Target, phosphoribosylaminoimidazolesuccinocarboxamide synthase from Bacillota: MKLVFAGKSKVIHQNGDDYIMRFLDNVTAQGGNKTARVFGTGIVRAAISEKIFHVLEDNGIATHLISRVEPDAFKIHKLEMFKLEVIPRNYAAGSACIRFPFVRGQKFDPAVIKIDMKYGDDPMLNTDYMLALGLASKEEITEIYELAHRVNDVLKTFFEQKGLTLVDYKFEVGKKANDQIVIGDEISCDGMRVWDNLSNKSLDKDVFRYDWGNLLDSYIELCNRLLAPVELKKEDLINVKHD

Starting design, a 94-residue minibinder: MMTEEEENRKFIKKIFREIYKALGEEYSEEEIEAMIKALMEGKLSEEVQEQFEEMVVIVNSGDYTEKGREFLRRFLKNFRKEVEEVKKEEEKKR

The predicted pose of the binder on its target:
């Protein structure tokens, strides 16, 4: 197999015509200043991302997922990735409350679509900077913003049906050979903020950022809420990798 | 502006430099380039490819135990051996 990509939380190999994306057990926060290895998080992220991609595709939104070929690995379409992170925000949290005078938990209606550049410390972009940097064409930028609102409408509803508030999340986009813009990378617990509607308990990477508890337990709880009635157990994580 | 491939190579180079730093070993940029080439051409054994994935996890964690350092030493030894074999095969084709 040929190495295609290695990053902080995933690797991609090519085997013939097939592209295999593996989810690593690495967790990072604070711009890479807080790191850990948390066994089992790769499998949980794969399970969540598979479910989310299926929900998106069931609603007419294309993704790079072909199939989940291992508990922690996807077979994917090869994309030419935009150097962008697309971040829909339904409620104010994180950097929104640090950099702007929003109050944590303030609802955004319509949602705020934040776009960051995948460069350096992920600086925030506006349309003029995206054009000046050659990151996307004007038509592609329009498509990406429209896609972000469609993705958000679908996922916001899906999470609400599970008794969860999807606060904010990151997704990435790329182009297939035919120039179709599709969802790539992952949409998972590592890239989202999710609150339980009744308790307001955080079920996301903020647990790691602020040391509020066991990250793997929070990720498993989120996974089980989203995938119900299918249930993932800790022993399933350990035995799959070490059998 | 750097291409996706150039940025990925930069990340992988950083991973290898962190290994050398963690082990207190010296390196050359030529050696790192040969390692990346062997990875991207798929000329390494399945065992070394699996060891590379574990190495990425260890380096990304930023927290090296003594057992982790011993794994990195063994990985680097095995990797160097296979890269040298790849170089010998390429020289025979000339």
């Amino acid at each position: 197999m040929k190495l295609v990509f290695a990053g902080k939380s995933k690797v991609i190999h090519q085997n013939g015509d097939d592209y295999i994306m593996r989810f690593l057990d690495n967790v990072t926060a604070q711009g890479g200043n807080k790191t850990a290895r948390v066994f089992g998080t790769g499998i949980v992220r794969a399970a969540i991302s598979e479910k989310i991609f299926h929900v998106l595709e069931d609603n007419g939104i294309a993704t790079h997922l072909i199939s989940r070929v291992e508990p922690d690995a996807f077979k994917i379409h090869k994309l030419e990735m935009f150097k962008l992170e697309v971040i829909p925000r339904n409620y104010a949290a994180g950097s929104a409350c640090i950099r702007f005078p929003f109050v944590r938990g303030q609802k955004f209606d319509p949602a705020v679509i934040k776009i960051d550049m995948k460069y350096g410390d992920d600086p925030m972009l506006n349309t003029d900077y995206m054009l000046a940097l050659g990151l996307a064409s004007k038509e592609e930028i329009t498509e990406i913003y429209e896609l972000a609102h469609r993705v958000n409408d679908v996922l916001k509803t899906f999470f609400e049906q599970k008794g969860l508030t999807l606060v904010d999340y990151k997704f990435e986009v790329g182009k297939k050979a035919n120039d179709q813009i599709v969802i790539g990378d992952e949409i998972s617990c590592d890239g989202m903020r999710v609150w339980d509607n009744l308790s307001n308990k955080s079920l996301d990477k903020d647990v790691f950022r602020y040391d509020w508890g066991n990250l793997l337990d929070s990720y498993i709880e989120l996974c089980n809420r989203l995938l119900a009635p299918v249930e993932l157990k800790k022993e399933d994580l350990i035995n799959v990798k070490h059998d | 502006m750097m291409t996706e491939e150039e940025e990925n190579r930069k990340f992988i180079k950083k991973i290898f430099r962190e290994i050398y730093k963690a082990l207190g070993e010296e390196y050359s940029e030529e050696e790192i380039e040969a390692m990346i080439k062997a990875l991207m051409e798929g000329k390494l054994s399945e065992e070394v490819q699996e060891q590379f994935e574990e190495m990425v996890v260890i380096v990304n964690s930023g927290d090296y135990t003594e057992k982790g350092r011993e794994f990195l030493r063994r990985f680097l030894k095995n990797f160097r051996k296979e890269v040298e074999e790849v170089k010998k095969e390429e020289e025979k084709k000339r």

The site lay mainly on the target's N-terminal strands and loops, from Met1 to His13, along with Arg22 to Asn26, Thr35 to Arg37 and, off to one side, Lys83. Binder helix 1 lay against target Phe5 to Lys8 and reached Lys83, while the end of helix 2 met target Leu3. Helix 3 ran from target Met1 across to Arg37. All structures and binding effects described here were inferred by computation, and none was observed in an experiment.

## Design 1

L39Y, F52R, E54N and N60S together scored far below the starting design, which remained the running best. The variant had no reliable pose, so only the old contacts could be read. Binder Leu39 and Phe52 had both rested on target Leu3, Glu54 had formed a salt bridge with target Arg37, and Asn60 had hydrogen bonded to the backbone of target Gly7 and Lys8. Putting a charge on a hydrophobic patch, removing an ion pair and shortening a polar side chain could each have been costly.

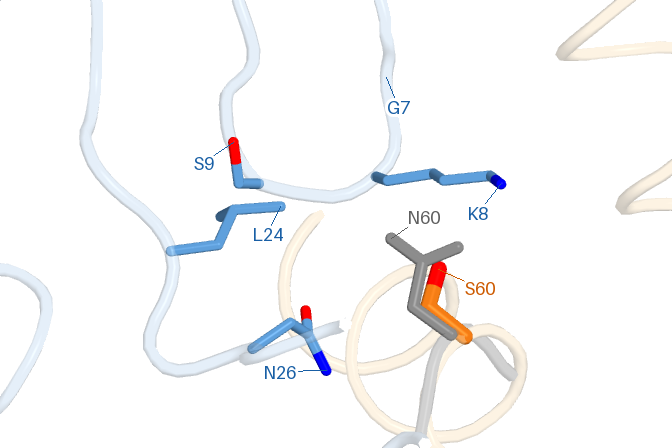
N60S laid onto the earlier pose, with the old side chain gray, the new one orange, and target residues including Gly7, Lys8 and Asn26 blue. In every panel, a dashed line is a polar contact in that particular model; the text follows the consensus of the predictions, so the two can differ.

## Design 2

The combination of L39M, G42E, V57S and N60T was expected to hurt badly. Again the binder could not be placed with confidence. Its Val57 had sat against target Leu24 and Arg37, and serine offers less surface to bury there. Threonine at 60 lacks the amide with which asparagine had reached the target backbone. Either loss might have mattered, although the substitutions at 39 and 42 could not be cleared.

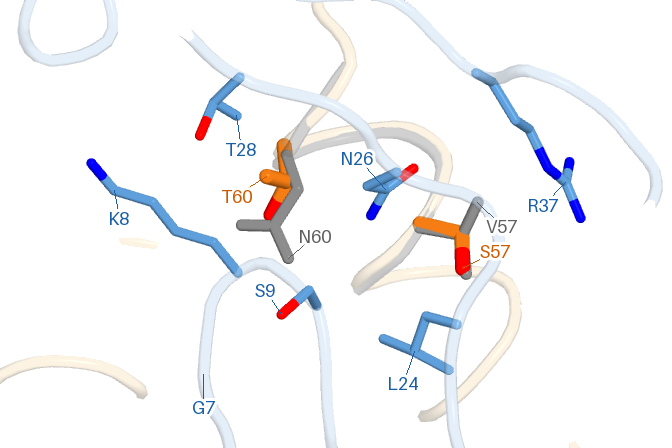
N60T and V57S near target Gly7, Lys8, Leu24, Asn26 and Arg37.

## Design 3

On its own, V57F scored far below the running best. Binder Val57, on helix 3, had lain against target Leu24 and Arg37 while its backbone hydrogen bonded to target Asn26. No dependable pose emerged with phenylalanine. A rigid ring was probably too bulky for this partly polar spot, and it could offer the surrounding groups no conventional hydrogen bond.

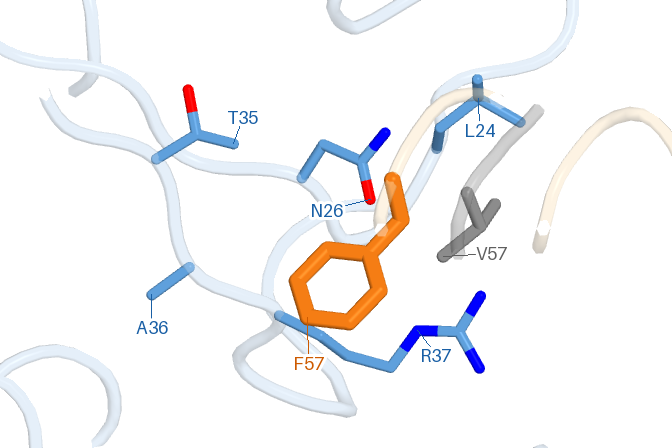
V57F beside target Leu24, Asn26 and Arg37.

## Design 4

E4I, F52A and S61P were expected to hurt considerably as a set. The resulting pose was too uncertain to interpret. Binder Glu4 had only grazed target Leu79 and Met81, whereas Phe52 had covered target Leu3 and Ala6, and the backbone of Ser61 had hydrogen bonded to target Thr35. Alanine may have left a hollow where the ring had been, and proline may have distorted the end of helix 3.

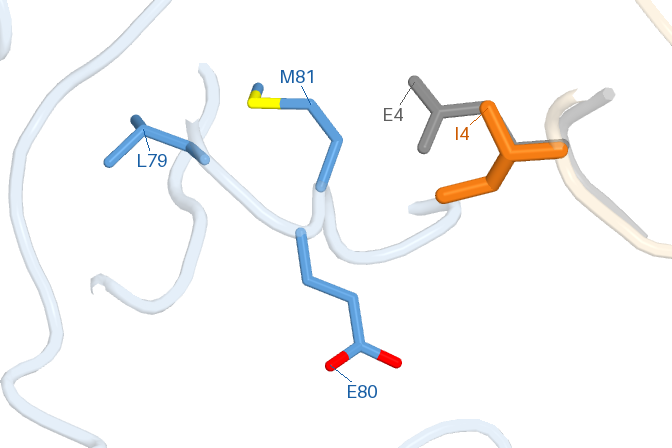
E4I laid onto the earlier pose, near target Leu79, Glu80 and Met81.

## Design 5

E50Y scored about level with the running best and was not kept. Binder Glu50, on helix 3, had made no lasting contact, and tyrosine merely brushed target Met1, Arg22 and Lys241. Next door, binder Gln49 gained a hydrogen bond to target His13 but stopped packing on Met1. Position 50 seemed to lie at the rim, where a ring could fit without adding much.

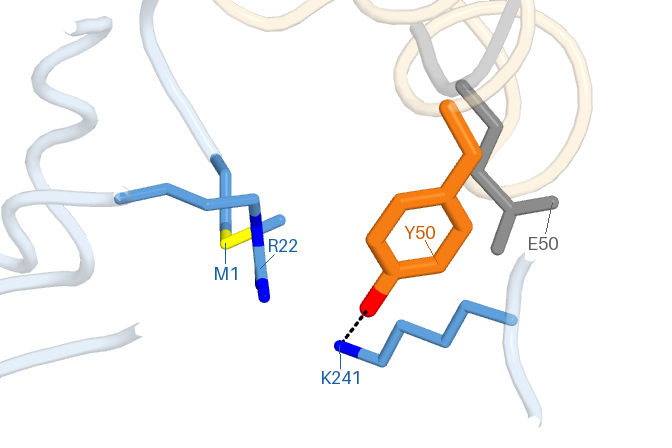
E50Y with target Met1, Arg22 and Lys241.

## Design 6

With L39Y, M40V, E53T and G62Y, the binder scored well below the running best. Its Tyr39 still touched target Leu3, but the backbone hydrogen bond between those positions was gone. Binder Glu53 had packed on target Val11 and His13, hydrogen bonded to His13 and paired with Arg22, while the shorter, uncharged threonine hardly reached that surface.

Binder Val40 stayed peripheral. Tyr62 settled on target Thr35, and binder residues 60 and 61 picked up contacts along target Thr35 to Arg37. These gains apparently could not offset the losses at 39 and 53.

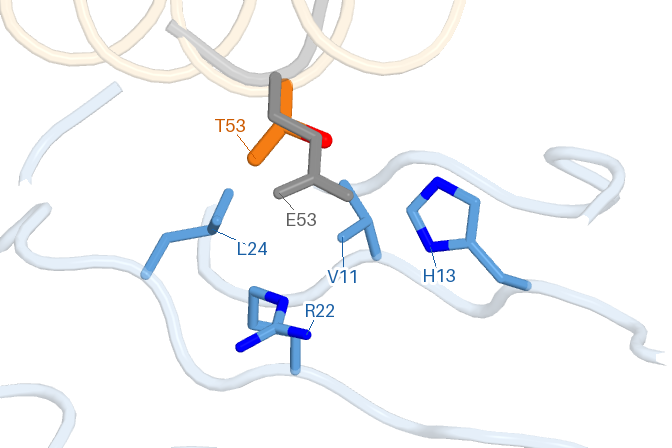
E53T facing target Val11, His13, Arg22 and Leu24.

## Design 7

E41W, G42L and N60Q were expected to hurt. Binder positions 41 and 42 only skimmed the target's N-terminus before and after. The clearer change was at 60, where glutamine still leaned on target Lys8 but lost the backbone hydrogen bonds to Gly7 and Lys8 and the packing on Asn26. Binder Val57 also lost its hydrogen bond to Asn26.

New contacts from binder Ile12 to target Ala6, and from Leu44 and Glu46 to target Met1, did not rescue the design. Glutamine carries the same amide as asparagine, so its extra methylene may have put that group out of register, though N60Q was not tested alone.

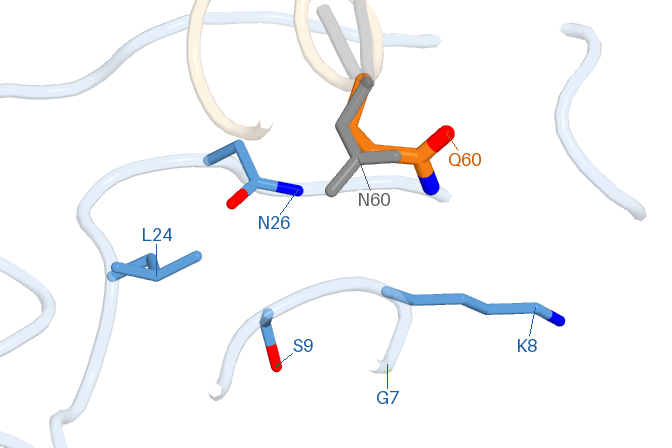
N60Q beside target Gly7, Lys8 and Asn26.

## Design 8

The single substitution V57Q scored above the starting design and became the running best. Binder Gln57 preserved valine's packing on target Leu24 and Arg37 and its backbone hydrogen bond to Asn26. It added packing on Asn26 and a hydrogen bond to the backbone of target Asp25. Elsewhere, binder Gln49 lost its packing on target Met1.

The contrast with phenylalanine suggested that this spot had room for a longer side chain if it was slim, flexible and polar at the tip. Glutamine's methylenes could stand in for valine while its amide reached the target loop.

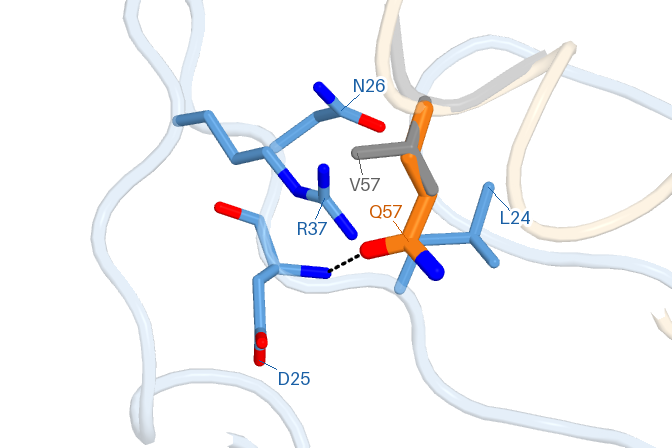
V57Q among target Leu24, Asp25, Asn26 and Arg37.

## Design 9

E4D was expected to make little difference, and the running best stayed as it was. Binder Glu4, on helix 1, had made only glancing contact with target Met81. Aspartate formed a salt bridge with target Lys83 but also came close to the negative charge of target Glu80. Attraction and repulsion may have roughly cancelled.

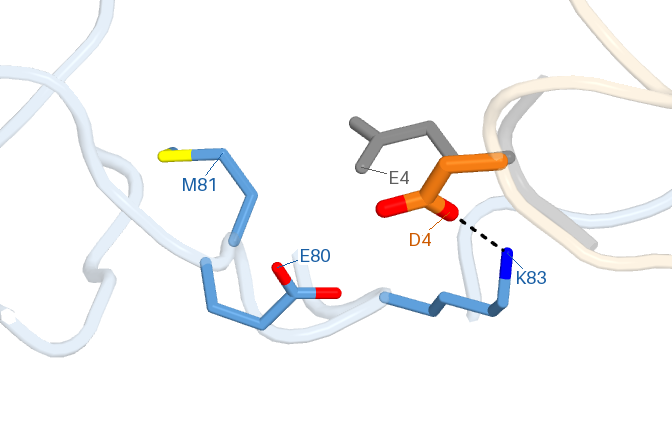
E4D near target Glu80, Met81 and Lys83.

## Design 10

E7T, L39M and Q57W came in far below the running best when scored together. No trustworthy pose was found. Threonine could not reproduce the salt bridge from binder Glu7 to target Lys83, and methionine altered the side chain resting on target Leu3. Tryptophan replaced the amide that had reached target Asp25 with a large ring system. Crowding at 57 would agree with the V57F result, but the blame could not be divided.

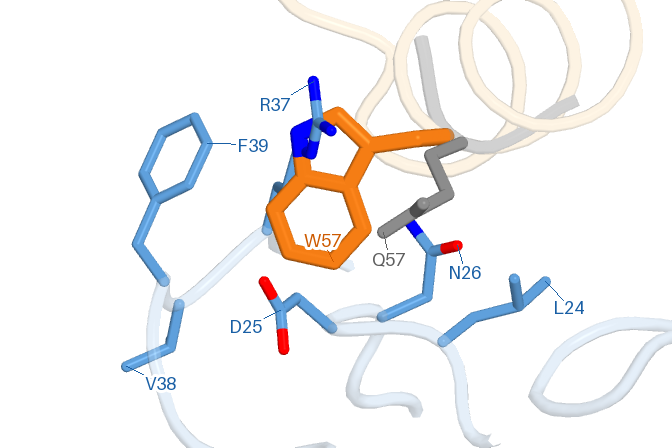
Q57W laid onto the earlier pose, near target Leu24, Asp25, Asn26 and Arg37.

## Design 11

F11Y, Q49F and E50Y were expected to help, and all three were carried into the new running best. Binder Tyr11 lay on target Ala6, Gly7 and Lys8 just as phenylalanine had. At 49, hydrogen bonds to target His13 and the Met1 backbone gave way to a ring packed against Met1, Leu3 and His13. Binder Tyr50 and Glu46 also closed in on target Met1, while Glu53 lost its packing on His13.

Burying this largely hydrophobic corner was a plausible source of the gain. Since E50Y had been neutral earlier and Tyr11 changed no contacts, Phe49 was the likeliest contributor, though it was never isolated.

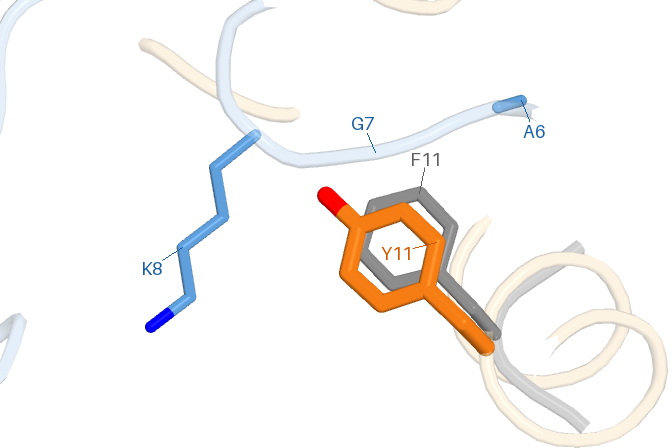
F11Y over target Ala6, Gly7 and Lys8.

## Design 12

K67H scored essentially the same as the running best and was dropped. The position lay on binder helix 4, and neither lysine nor histidine kept up any contact with the target, which probably explained the indifference.

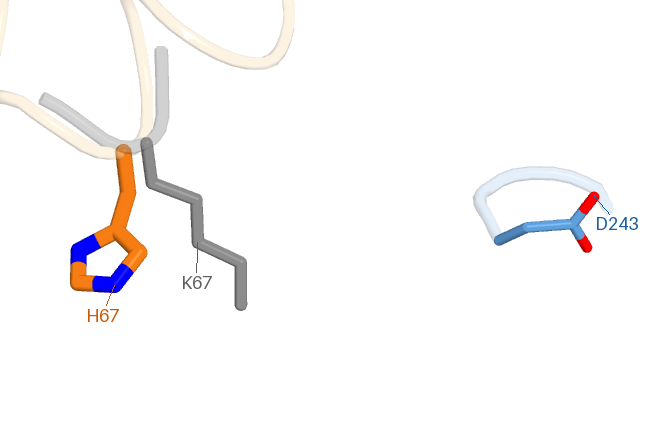
K67H with target Asp243.

## Design 13

Adding M1F, M40G and G42N gave a design that scored below the running best. Binder Phe1 packed on target Lys83 and Met117, which methionine had only grazed in the running best. Asn42 moved beyond glycine's faint contact to pack on target Lys2 and hydrogen bond to the backbone of target Met1. Gly40 remained marginal, and binder Ile12 came off target Ala6.

These mostly added contacts did not explain the decline. One possibility was that glycine, a poor helix former, loosened helix 2 right beside Leu39.

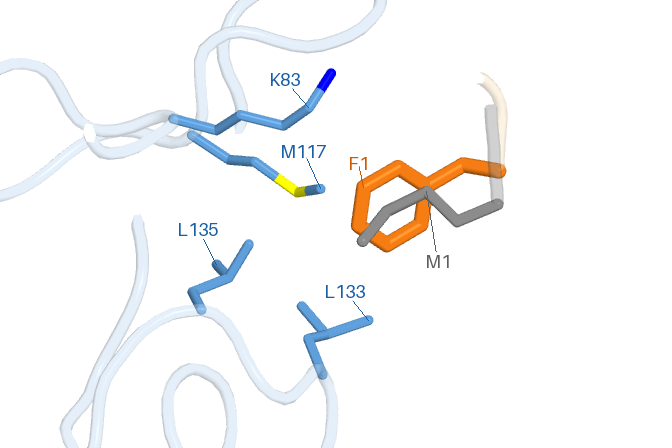
M1F near target Lys83, Met117, Leu133 and Leu135.

## Design 14

E4D, K14G, G68N and F79I scored above the running best and replaced it. Binder Asp4 again formed a salt bridge with target Lys83, this time without the close approach to Glu80. Positions 14, 68 and 79 had no persistent target contact before or after. Binder Phe49 gained packing on target Val11 and Ser61 on target Arg37, while Asn8 lost its hydrogen bond to the backbone of target Val4.

E4D alone had been neutral, so the salt bridge could not simply take the credit. The other substitutions may have adjusted how the helices sat together, but the contacts left the cause open.

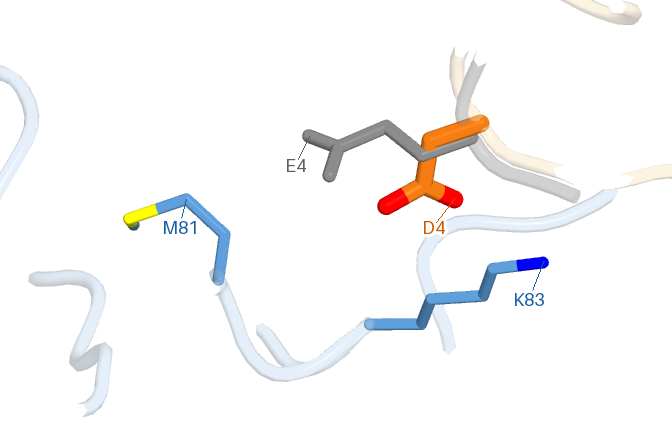
E4D beside target Met81 and Lys83.

## Design 15

Y50M was expected neither to help nor to hurt appreciably, so tyrosine stayed. Binder Tyr50 had rested on target Met1, whereas methionine found no regular partner, and binder Phe49 slipped off target Val11. As in design 5, the identity of residue 50 seemed to matter little.

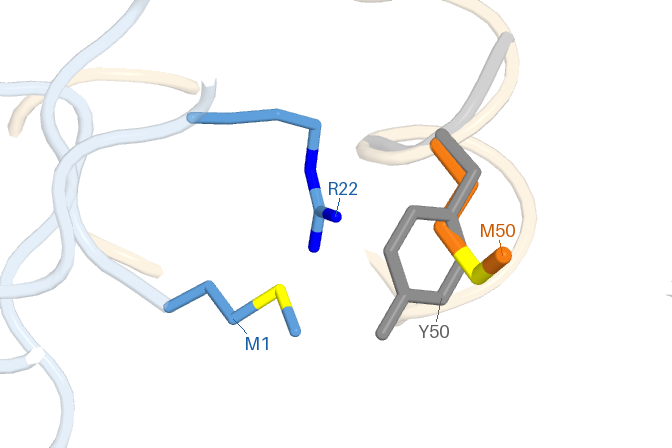
Y50M with target Met1 and Arg22.

## Design 16

E53Y, Q57S and I58D scored far below the running best. Binder Tyr53 packed on target Val11, His13 and Arg22 and hydrogen bonded to His13, but gave up glutamate's salt bridge with Arg22. Ser57 hydrogen bonded to target Asn26 and Arg37, yet no longer packed on Leu24 or Asn26 or reached the Asp25 backbone. Asp58 turned isoleucine's slight contact with target Arg37 into a salt bridge, and binder Phe49 traded target Val11 for Lys2.

The new interactions apparently did not make up for what Glu53 and Gln57 had supplied, although the three substitutions could not be separated.

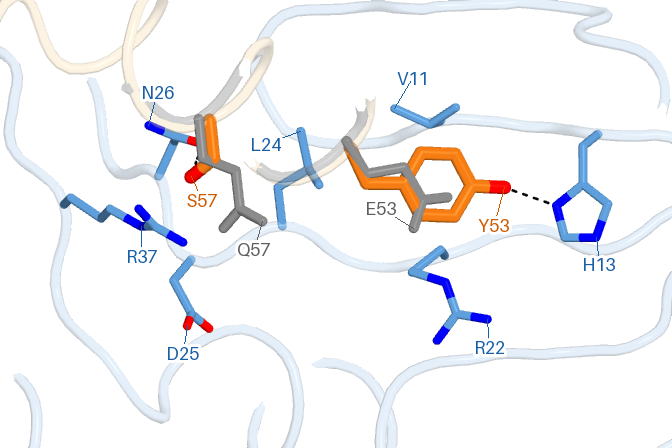
Q57S and E53Y with target Val11, His13, Arg22, Leu24, Asp25, Asn26 and Arg37.

## The overall best and what the predictions favored

Design 14 was the overall best, carrying E4D, F11Y, K14G, Q49F, E50Y, V57Q, G68N and F79I. It scored far above the start, and its interface was predicted with confidence.

Final sequence: MMTDEEENRKYIKGIFREIYKALGEEYSEEEIEAMIKALMEGKLSEEVFYQFEEMVQIVNSGDYTEKNREFLRRFLKNIRKEVEEVKKEEEKKR

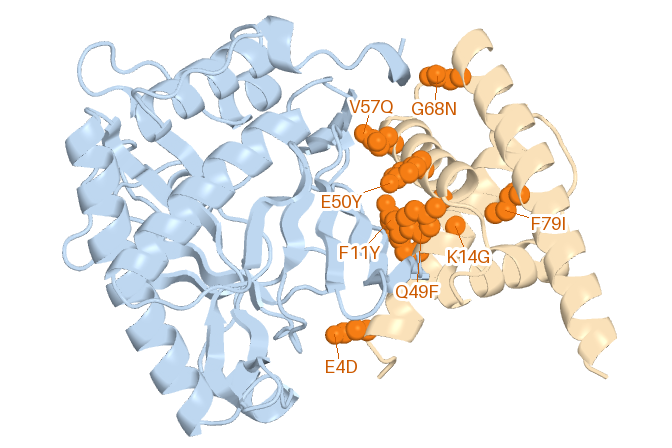
The whole final complex, with the target pale blue, the binder pale orange and side chains that differ from the start as orange spheres.

The predictions favored hydrophobic cover for the target's N-terminal strands. Binder Phe49 spanned target Met1, Leu3, Val11 and His13, Phe52 covered Leu3 and Ala6, and Leu39 both packed on Leu3 and bonded to its backbone. An aromatic residue at binder position 11 lay over target Ala6 and Gly7.

Beside that patch, they favored amides of the appropriate length. The firmest evidence was for binder Gln57, which lay between target Leu24 and Arg37 and reached the Asp25 backbone. Binder Asn60 bonded to the backbone of target Gly7 and Lys8, and Asn8 to that of Ala6. Acidic residues met the target's positive charges: Glu53 at Arg22, Glu54 at Arg37, and Asp4 and Glu7 at Lys83.

The modelled results argued against a bulky ring at binder position 57. They also cautioned against serine there and against replacing Leu39, Phe52, Glu53 or Asn60, though those changes were only tried in combinations. Positions 50 and 67 tolerated the substitutions tested, and extra contacts at the rim were no guarantee of stronger predicted binding.